# Shaping a nanobody against a bacterial ferredoxin

The most distinctive residue of this site is a cysteine set in a glycine-rich loop, with a short helix on one side and a basic chain end on the other. The target is a bacterial ferredoxin, and the binder is a 112-residue nanobody.

Target sequence: MSDLCTISFPATDYPPLTLQPHQNLSEHLTIQNSPVLFGCRTGICGTCLVEVFGEISPPQLDEQEMLETLAPQQPNARLACQLNCTKNIEIRRLEK

Starting nanobody: EVQLVESGGGLVQAGGSLRLSCVASGIDFDEILQAWYRQPPGNERDWVATIIKDITLYADSVKGRFTVSRDNAKNTLYLQMNSLEPEDTATYYCWDYDDYIWGQGTLVTVSS

The two are predicted to dock like this:
Amino acid sequence: MSDLCTISFPATDYPPLTLQPHQNLSEHLTIQNSPVLFGCRTGICGTCLVEVFGEISPPQLDEQEMLETLAPQQPNARLACQLNCTKNIEIRRLEK
Amino acid sequence: EVQLVESGGGLVQAGGSLRLSCVASGIDFDEILQAWYRQPPGNERDWVATIIKDITLYADSVKGRFTVSRDNAKNTLYLQMNSLEPEDTATYYCWDYDDYIWGQGTLVTVSS
């Protein structure tokens, strides 16, 4: 029995996507199928900034430093290009 | 109706400068995130610059030559492009995070 990873986008018109475990979001999410815009795919551009809810690995040091600059005091903020899908998660655009 | 309209593109010789504008209507450019992307002929859109509130971020290929800024009173996003190179030839698009919308683009052609 395979453990698929479902990514949902509440409060949007985008339907959920299903990925294989450990697939990187930036390789599968596009401007056509998600509310997430990828630019650099290396965590420096900021356009993939989102909120993530659900079980996901914590940010590594480089991502954490960028998040402290771009989204201070936003505990669920992540750079989507740094995420690998392992469990079902919800992704939302960051609110001000 | 919500729109972004880019302007300021044109033909310029290498080493020259251009200032692009993106005027928003139907929305206010807010404090969250706006970006410039560009699409070279026959290629995909590439990220150029991002502005989040007063924080600016740039692709390595344009760092030091391009400057993004925003004038909220005029609801306008700017891209100042200096020391232009032929590789900068592309259609430039502005993008707004809150509404997830693009402008229609403005063409920049840099000749050698």
């Amino acid at each position: 029995m395979s453990d698929l990873c479902t990514i949902s986008f509440p409060a949007t018109d985008y339907p959920p996507l299903t990925l294989q475990p450990h697939q990187n979001l930036s390789e599968h999410l596009t401007i056509q199928n998600s509310p997430v815009l990828f630019g650099c795919r290396t965590g420096i551009c900021g356009t993939c900034l989102v909120e993530v809810f659900g079980e996901i690995s914590p940010p590594q040091l480089d991502e954490q430093e960028m998040l402290e600059t771009l989204a201070p005091q936003q505990p669920n903020a992540r750079l989507a290009c740094q995420l690998n899908c392992t469990k079902n998660i919800e992704i939302r655009r960051l609110e001000k | 109706e919500v729109q972004l309209v880019e302007s300021g593109g044109g033909l310029v010789q290498a080493g020259g400068s251009l200032r692009l504008s993106c005027v928003a209507s139907g929305i206010d450019f807010d404090e969250i995130l706006q970006a410039w992307y560009r699409q070279p002929p026959g290629n995909e859109r590439d990220w150029v610059a991002t502005i989040i509130k007063d924080i600016t971020l740039y692709a390595d290929s344009v760092k030091g030559r391009f400057t993004v800024s925003r004038d909220n009173a005029k609801n306008t996003l700017y891209l100042q492009m200096n020391s232009l190179e032929p590789e900068d030839t592309a259609t430039y698009y502005c993008w707004d995070y809150d509404d997830y919308i693009w402008g229609q683009g403005t063409l920049v052609t840099v000749s050698s």

Both chains are numbered sequentially, without antibody conventions. The structures are computed, as is every verdict on whether an edit helps, harms or preserves binding.

That cysteine is the target's Cys45, and the nanobody's Trp47 and Thr50 both meet it. CDR2 reaches the target helix at Thr69 and Leu70, while CDR3 covers target Leu37 and approaches the tail, Arg93 to Lys96. Each variant is compared with the parent, the best design so far.

## Variant 1: L33S, T50W, Y100M

In the starting nanobody, Leu33 lies against target Gly46 and Thr47, Thr50 hydrogen-bonds to the target's Cys45 backbone, and Tyr100 rests on target Pro35. The modelled interface deteriorates, and the parent stays. No reliable docking emerges, so the cause is uncertain, although tryptophan may be too large for position 50.

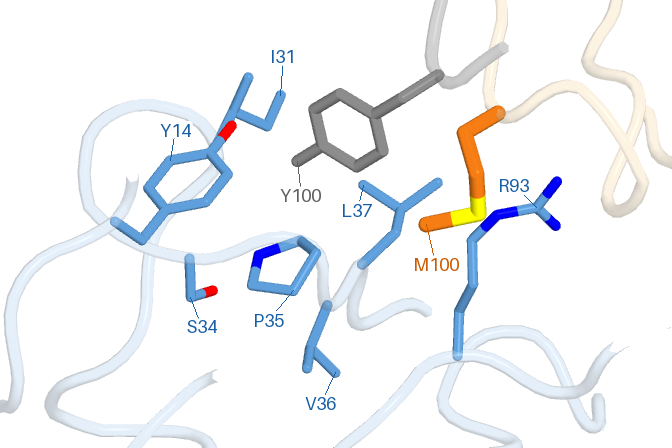
Y100M near target Pro35, Leu37 and Arg93, with the old side chain gray, the new one orange and target residues blue. These views use one predicted model apiece and draw its polar contacts as dashes; the description keeps to bonds found in a majority of the models.

## Variant 2: I55R, L57V, W95I

The binder's Ile55 touches target Thr69, Leu57 grazes target Ile44, Cys45 and Leu70, and Trp95 covers target Leu37 and Thr47. Here the modelled interface improves, and all three edits carry forward.

Val57 settles against target Ile44 and Cys45, Ile95 keeps Leu37, and Arg55 only skims the helix. The binder's Thr50 now hydrogen-bonds to target Thr47, which its Tyr37 releases, and Tyr37 and Arg45 reach target Ile31. Smaller side chains at 57 and 95 may let the nanobody reseat itself.

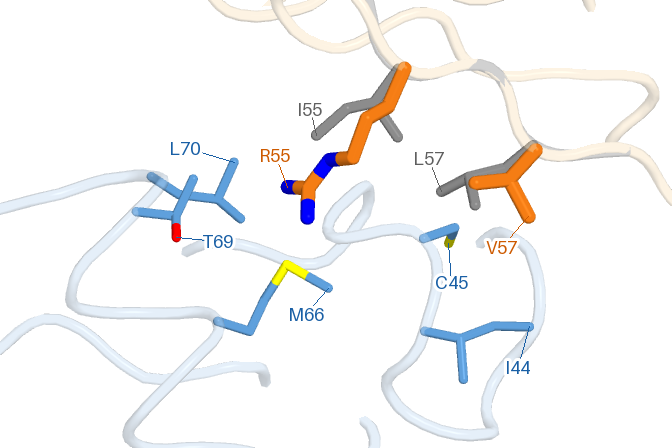
L57V and I55R near target Ile44, Cys45, Met66 and Thr69, with the old binder laid onto the new pose.

## Variant 3: T50E, K53R, R55M

Binder Thr50 bonds to target Thr47, Lys53 bonds to the target's Thr69 backbone, and Arg55 brushes target Met66 and Thr69. With these replaced, the modelled interface deteriorates sharply. The complex has no dependable pose; burying a carboxylate beside the cysteine loop is one plausible cost.

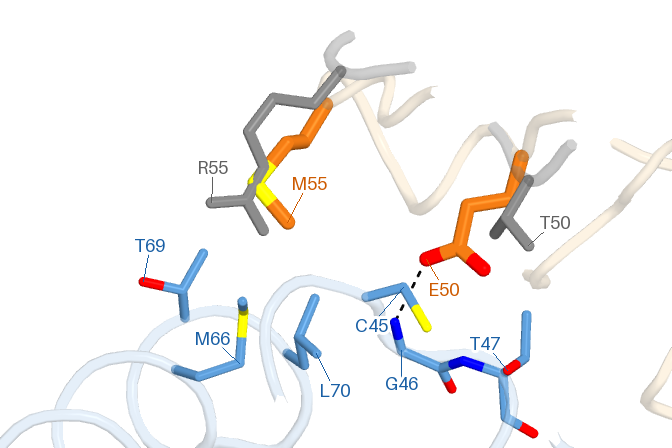
T50E and R55M near target Cys45, Thr47, Met66 and Thr69.

## Variant 4: T50I, I52Q, Y100P

Besides Thr50 and its hydrogen bond, this variant changes Ile52, which meets target Gly46 and Leu70, and Tyr100, which spans target Pro35, Leu37 and Arg93. The modelled interface deteriorates. Ile50 touches target Cys45 and Thr47 but has no hydroxyl to bond with, while Gln52 retains only Leu70 and Pro100 only Arg93. These losses probably add up.

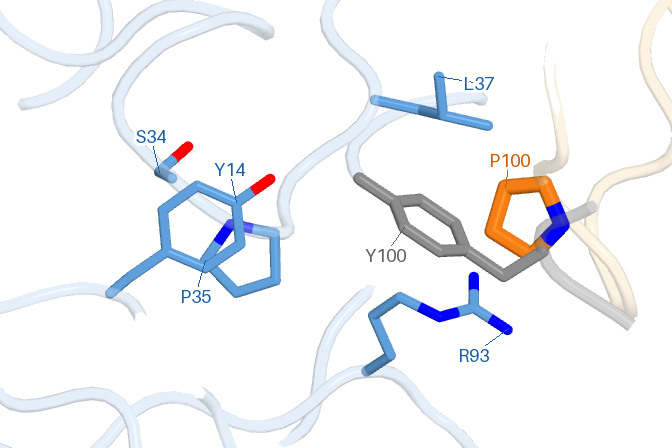
Y100P beside target Pro35, Leu37 and Arg93.

## Variant 5: T50H, R55V, Y100L

Again the binder's Thr50 is bonded to target Thr47, Arg55 skims the helix, and Tyr100 spans target Pro35, Leu37 and Arg93. A large deterioration of the modelled interface follows, with no trustworthy placement. Every larger residue tried at 50 accompanies a setback, which suggests limited room, though other edits always come along.

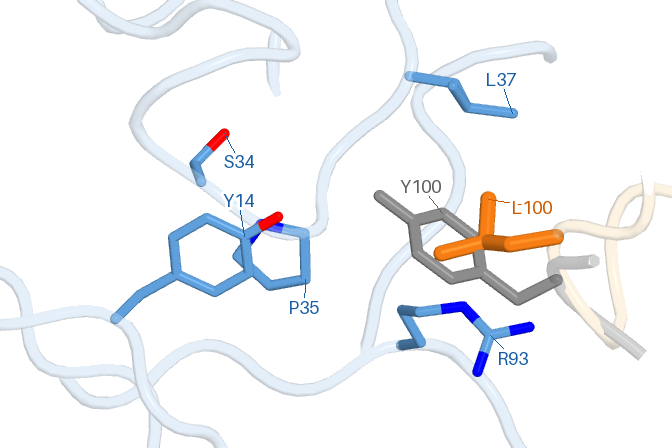
Y100L with target Pro35, Leu37 and Arg93.

## Variant 6: K53L, I95E, Y100L

Binder Lys53 bonds to the target's Thr69 backbone, Ile95 touches target Leu37, and Tyr100 has the same three partners. The modelled interface holds level, and the parent is kept. Leu53 finds target Leu70, Glu95 adds a salt bridge to Arg93, and Leu100 touches only Arg93. Gains may offset losses, and Y100L alone seems unlikely to explain variant 5.

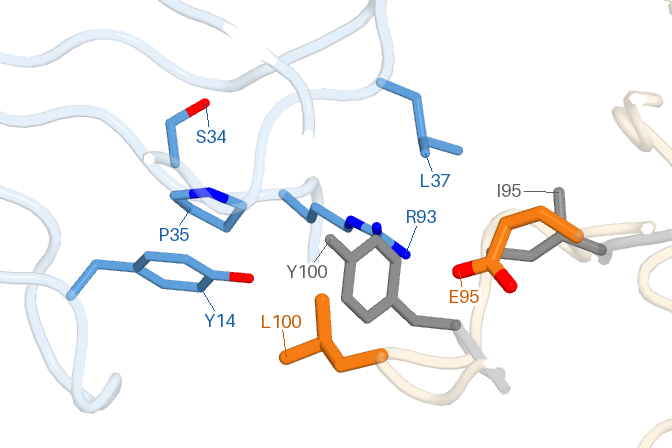
Y100L and I95E near target Leu37 and Arg93.

## Variant 7: Y97V, D98E, Y100I

In CDR3, Tyr97 bonds to the backbone of target Leu49 and Leu94, Asp98 pairs with target Lys96, and Tyr100 covers target Pro35, Leu37 and Arg93. The modelled interface is essentially unchanged, so the edits are dropped. Val97 moves to target Leu37 and Thr47, Glu98 touches Lys96 without a salt bridge, and Ile100 keeps Leu37 and Arg93. Tyr97's hydrogen bonds appear replaceable.

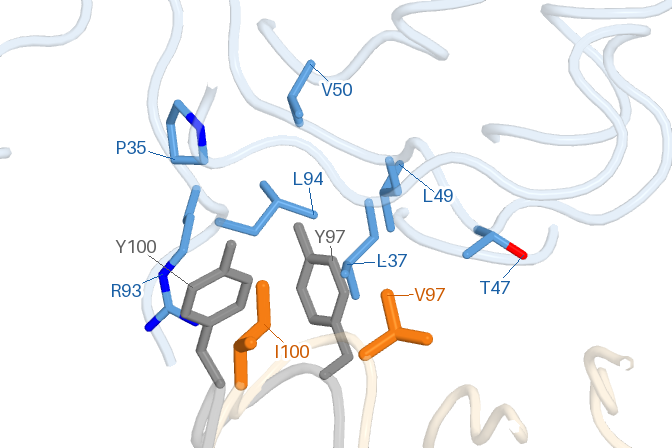
Y97V and Y100I among target Leu37, Thr47, Leu49 and Arg93.

## Variant 8: D30E, I52L, Y97L

Binder Asp30 forms a salt bridge with target Lys96, Ile52 meets target Gly46 and Leu70, and Tyr97 holds its bonds to the target backbone. The modelled interface improves, making this the parent.

Glu30 has no lasting partner, Leu52 lies on target Cys45, and Leu97 on Thr47. The binder's Leu33 gains target Leu70, and its Tyr100 takes over the bond to the target's Leu49 backbone. The smaller residue at 97 may admit Tyr100 there, though no edit is isolated.

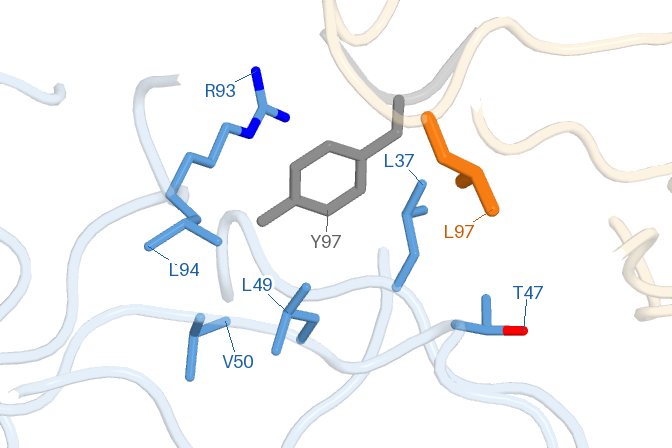
Y97L near target Thr47, Leu49 and Leu94.

## Variant 9: E31N, Q34M, K53G

The binder's Glu31, Gln34 and Lys53 make no persistent target contact in this parent. The modelled interface stays about the same, and nothing carries forward. The replacements are equally unengaged, which probably explains the indifference, although binder Leu52 slips off target Cys45.

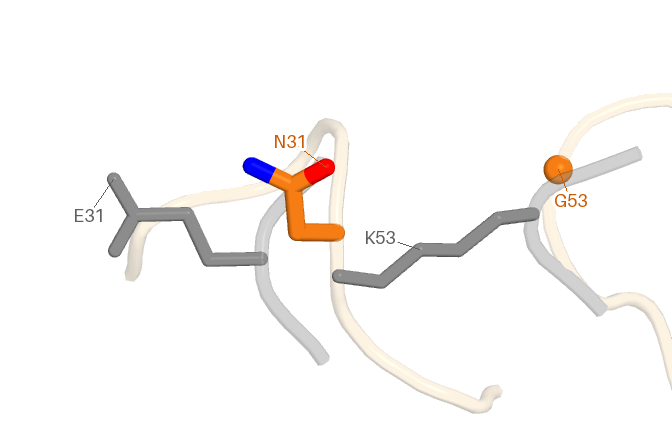
E31N and K53G, with no target residue close enough to draw.

## Variant 10: K53R, I95W

Binder Lys53 is free, and Ile95 only grazes target Leu37. This pair makes the modelled interface deteriorate. Yet Arg53 bonds to the target's Thr69 backbone and Trp95 rests against Leu37. The restored bulk may shift the binder, whose Leu33 leaves target Leu70 for Gly46 and Thr47, while its Glu44 loses target Gln32.

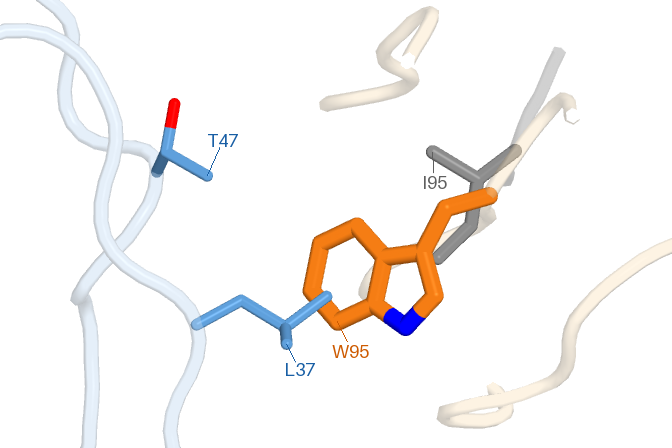
I95W beside target Leu37 and Thr47.

## Variant 11: D54T, T56P, V57T

In CDR2, Asp54 and Thr56 have no stable partners, while Val57 touches target Ile44 and Cys45. The modelled interface improves, and the parent takes all three edits. Thr57 keeps the same neighbours, and Thr54 and Pro56 remain unengaged. Binder Leu52 moves from target Cys45 to Leu70, and binder Arg45 regains target Ile31. Proline may stiffen CDR2 usefully, but the contacts leave the reason open.

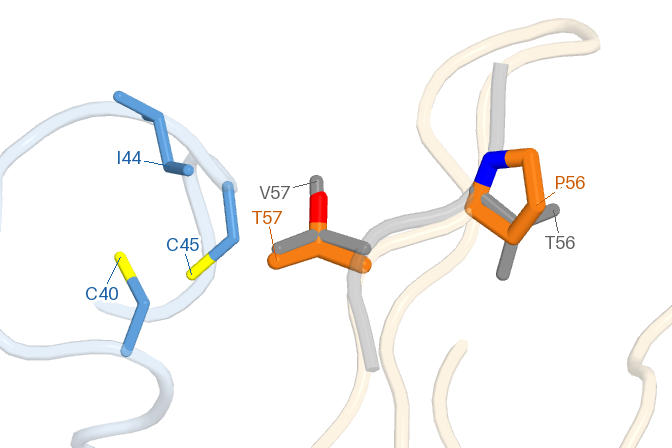
V57T and T56P near target Cys40, Ile44 and Cys45.

## Variant 12: L52Y, T57D, D98G

Binder Leu52 now nestles against target Met66, Thr69 and Leu70, Thr57 meets target Ile44 and Cys45, and Asp98 pairs with target Lys96. The result is a deterioration of the modelled interface. Tyr52 bonds to the target's Thr69 backbone but loses Met66, Asp57 loses Ile44, and Gly98 holds Lys96 through backbone alone. The new hydrogen bonds apparently fail to repay the lost nonpolar contact and salt bridge.

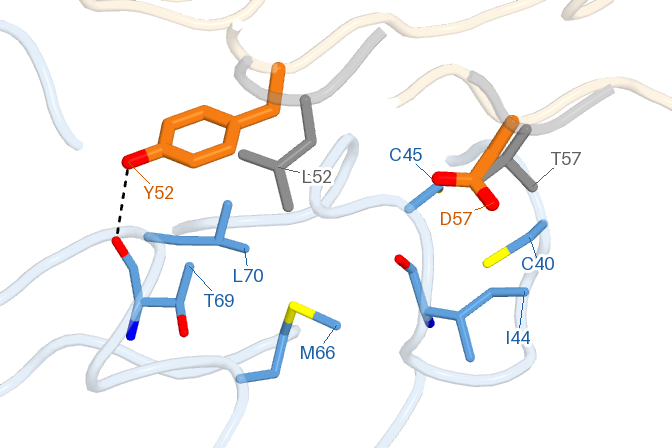
L52Y and T57D near target Ile44, Cys45, Thr69 and Leu70.

## Variant 13: L52S, I95L

The binder's Leu52 covers the target helix, and Ile95 lightly touches target Leu37. The modelled interface deteriorates. Leu95 behaves much like isoleucine, but Ser52 scarcely reaches target Leu70. Binder Leu33 also loses that leucine, and Arg55 loses a bond to the target's Ile44 backbone. Serine is probably too small and polar here.

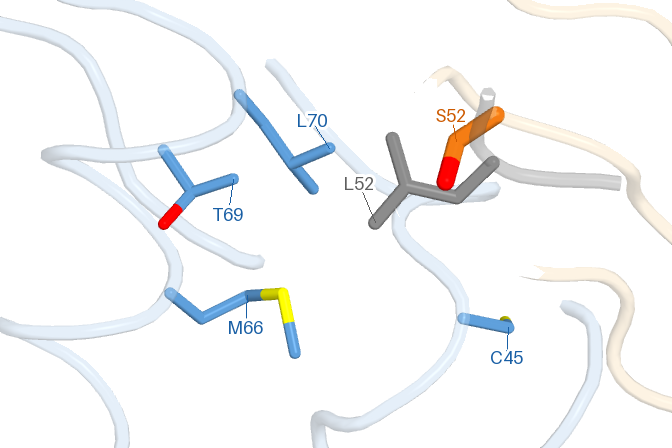
L52S facing target Met66, Thr69 and Leu70.

## Variant 14: L33T, R55P, D98N

Binder Leu33 touches target Gly46 and Leu70, Arg55 bonds to the target's Ile44 backbone, and Asp98 pairs with target Lys96. The modelled interface deteriorates badly. Thr33 and Pro55 lose steady contact, and neutral Asn98 merely touches Lys96. Three interactions go together, so the blame cannot be divided.

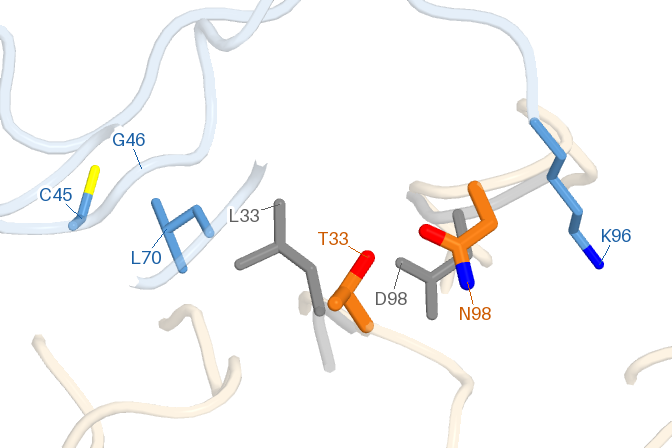
D98N and L33T with target Gly46, Leu70 and Lys96.

## Variant 15: L52A, K53A, Y100T

Binder Leu52 covers the helix, Lys53 brushes target Thr69, and Tyr100 touches target Leu37 and Arg93 while bonding to the Leu49 backbone. Shortening all three makes the modelled interface deteriorate steeply. Each replacement makes only glancing contact, and binder Leu33 again loses target Leu70. The likely cost is weaker coverage of the helix plus the missing tyrosine bond.

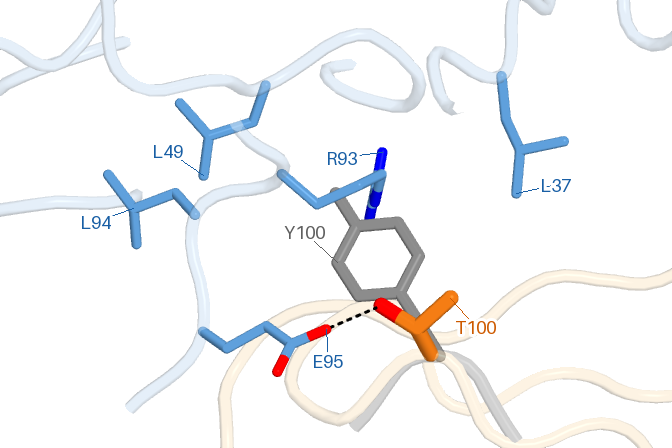
Y100T near target Leu37, Leu49, Arg93 and Glu95.

## Variant 16: F29E, E31N

Neither Phe29 nor Glu31 of the binder holds a steady target contact. The modelled interface improves, and both edits are kept. Asn31 hydrogen-bonds to target Lys96, while Glu29 stays unengaged. E31N made no such bond in variant 9, so it seems to depend on context, perhaps a CDR1 reshaped by F29E.

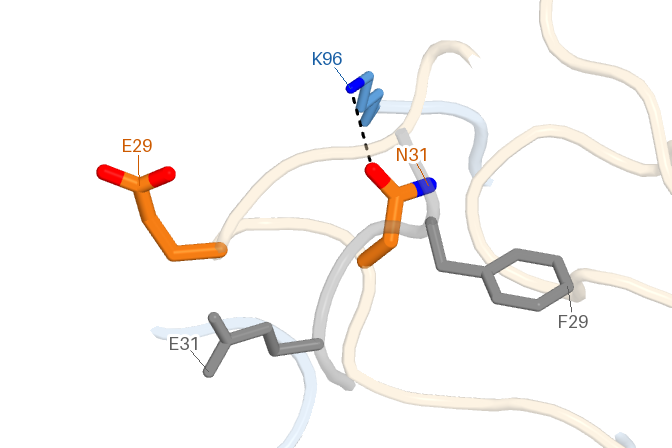
E31N and F29E near target Lys96.

## Variant 17: N31E, Y100E

Binder Asn31 bonds to target Lys96, and Tyr100 bonds to the target's Leu49 backbone while leaning on Arg93. The modelled interface deteriorates severely. Glu31 has no lasting partner, and Glu100 forms a salt bridge with target Arg93. That exposed ion pair probably cannot replace the ring and both hydrogen bonds.

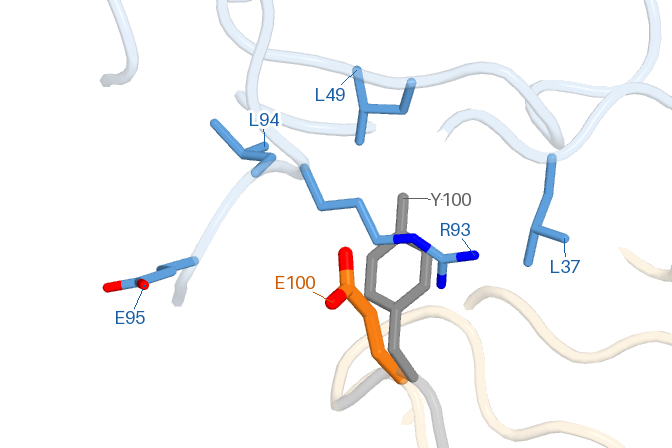
Y100E near target Leu49, Arg93 and Glu95.

## The final design

Variant 16 is the best overall, with a confidently modelled interface and predicted binding far better than the start. It carries F29E, D30E, E31N, I52L, D54T, I55R, T56P, L57T, W95I and Y97L.

Final nanobody: EVQLVESGGGLVQAGGSLRLSCVASGIDEENILQAWYRQPPGNERDWVATILKTRPTYADSVKGRFTVSRDNAKNTLYLQMNSLEPEDTATYYCIDLDDYIWGQGTLVTVSS

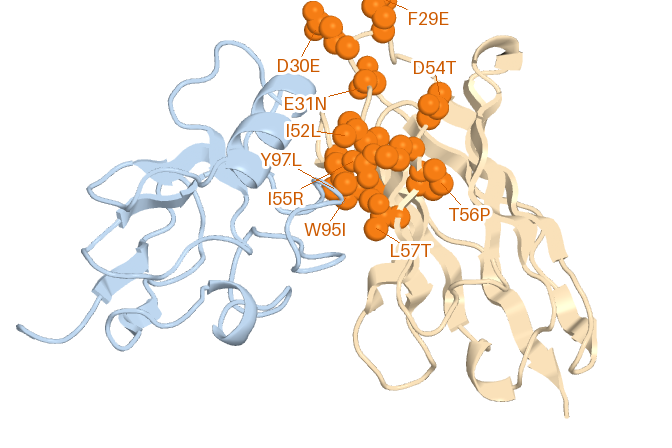
The final complex, with the target pale blue, the binder pale orange and side chains that differ from the start as orange spheres.

## What this target wants

At the cysteine loop, the predictions favor binder Trp47 over target Gly39, Cys40 and Cys45, a small hydroxyl-bearing Thr50 bonded to target Thr47, and compact threonine or valine at 57. Binder Tyr37 and Arg55 add bonds to the target backbone at Phe38 and Ile44. Against the helix around target Leu70, they favor leucines at binder positions 33 and 52.

In CDR3, they favor modest aliphatic residues at 95 and 97, with Tyr100 reaching the target's Leu49 backbone and framework Trp102 covering target Leu37. Target Lys96 is best met by acidic and polar partners, here binder Asp28, Asn31, Asp98 and Asp99.

Since the edits come in groups, the cautions are inferences. The predictions argue against enlarging position 50, shrinking 33 or 52, restoring tryptophan at 95, or removing Arg55 or Tyr100 once they bond to the target backbone. A new salt bridge or hydrogen bond is not enough when it costs nonpolar contact.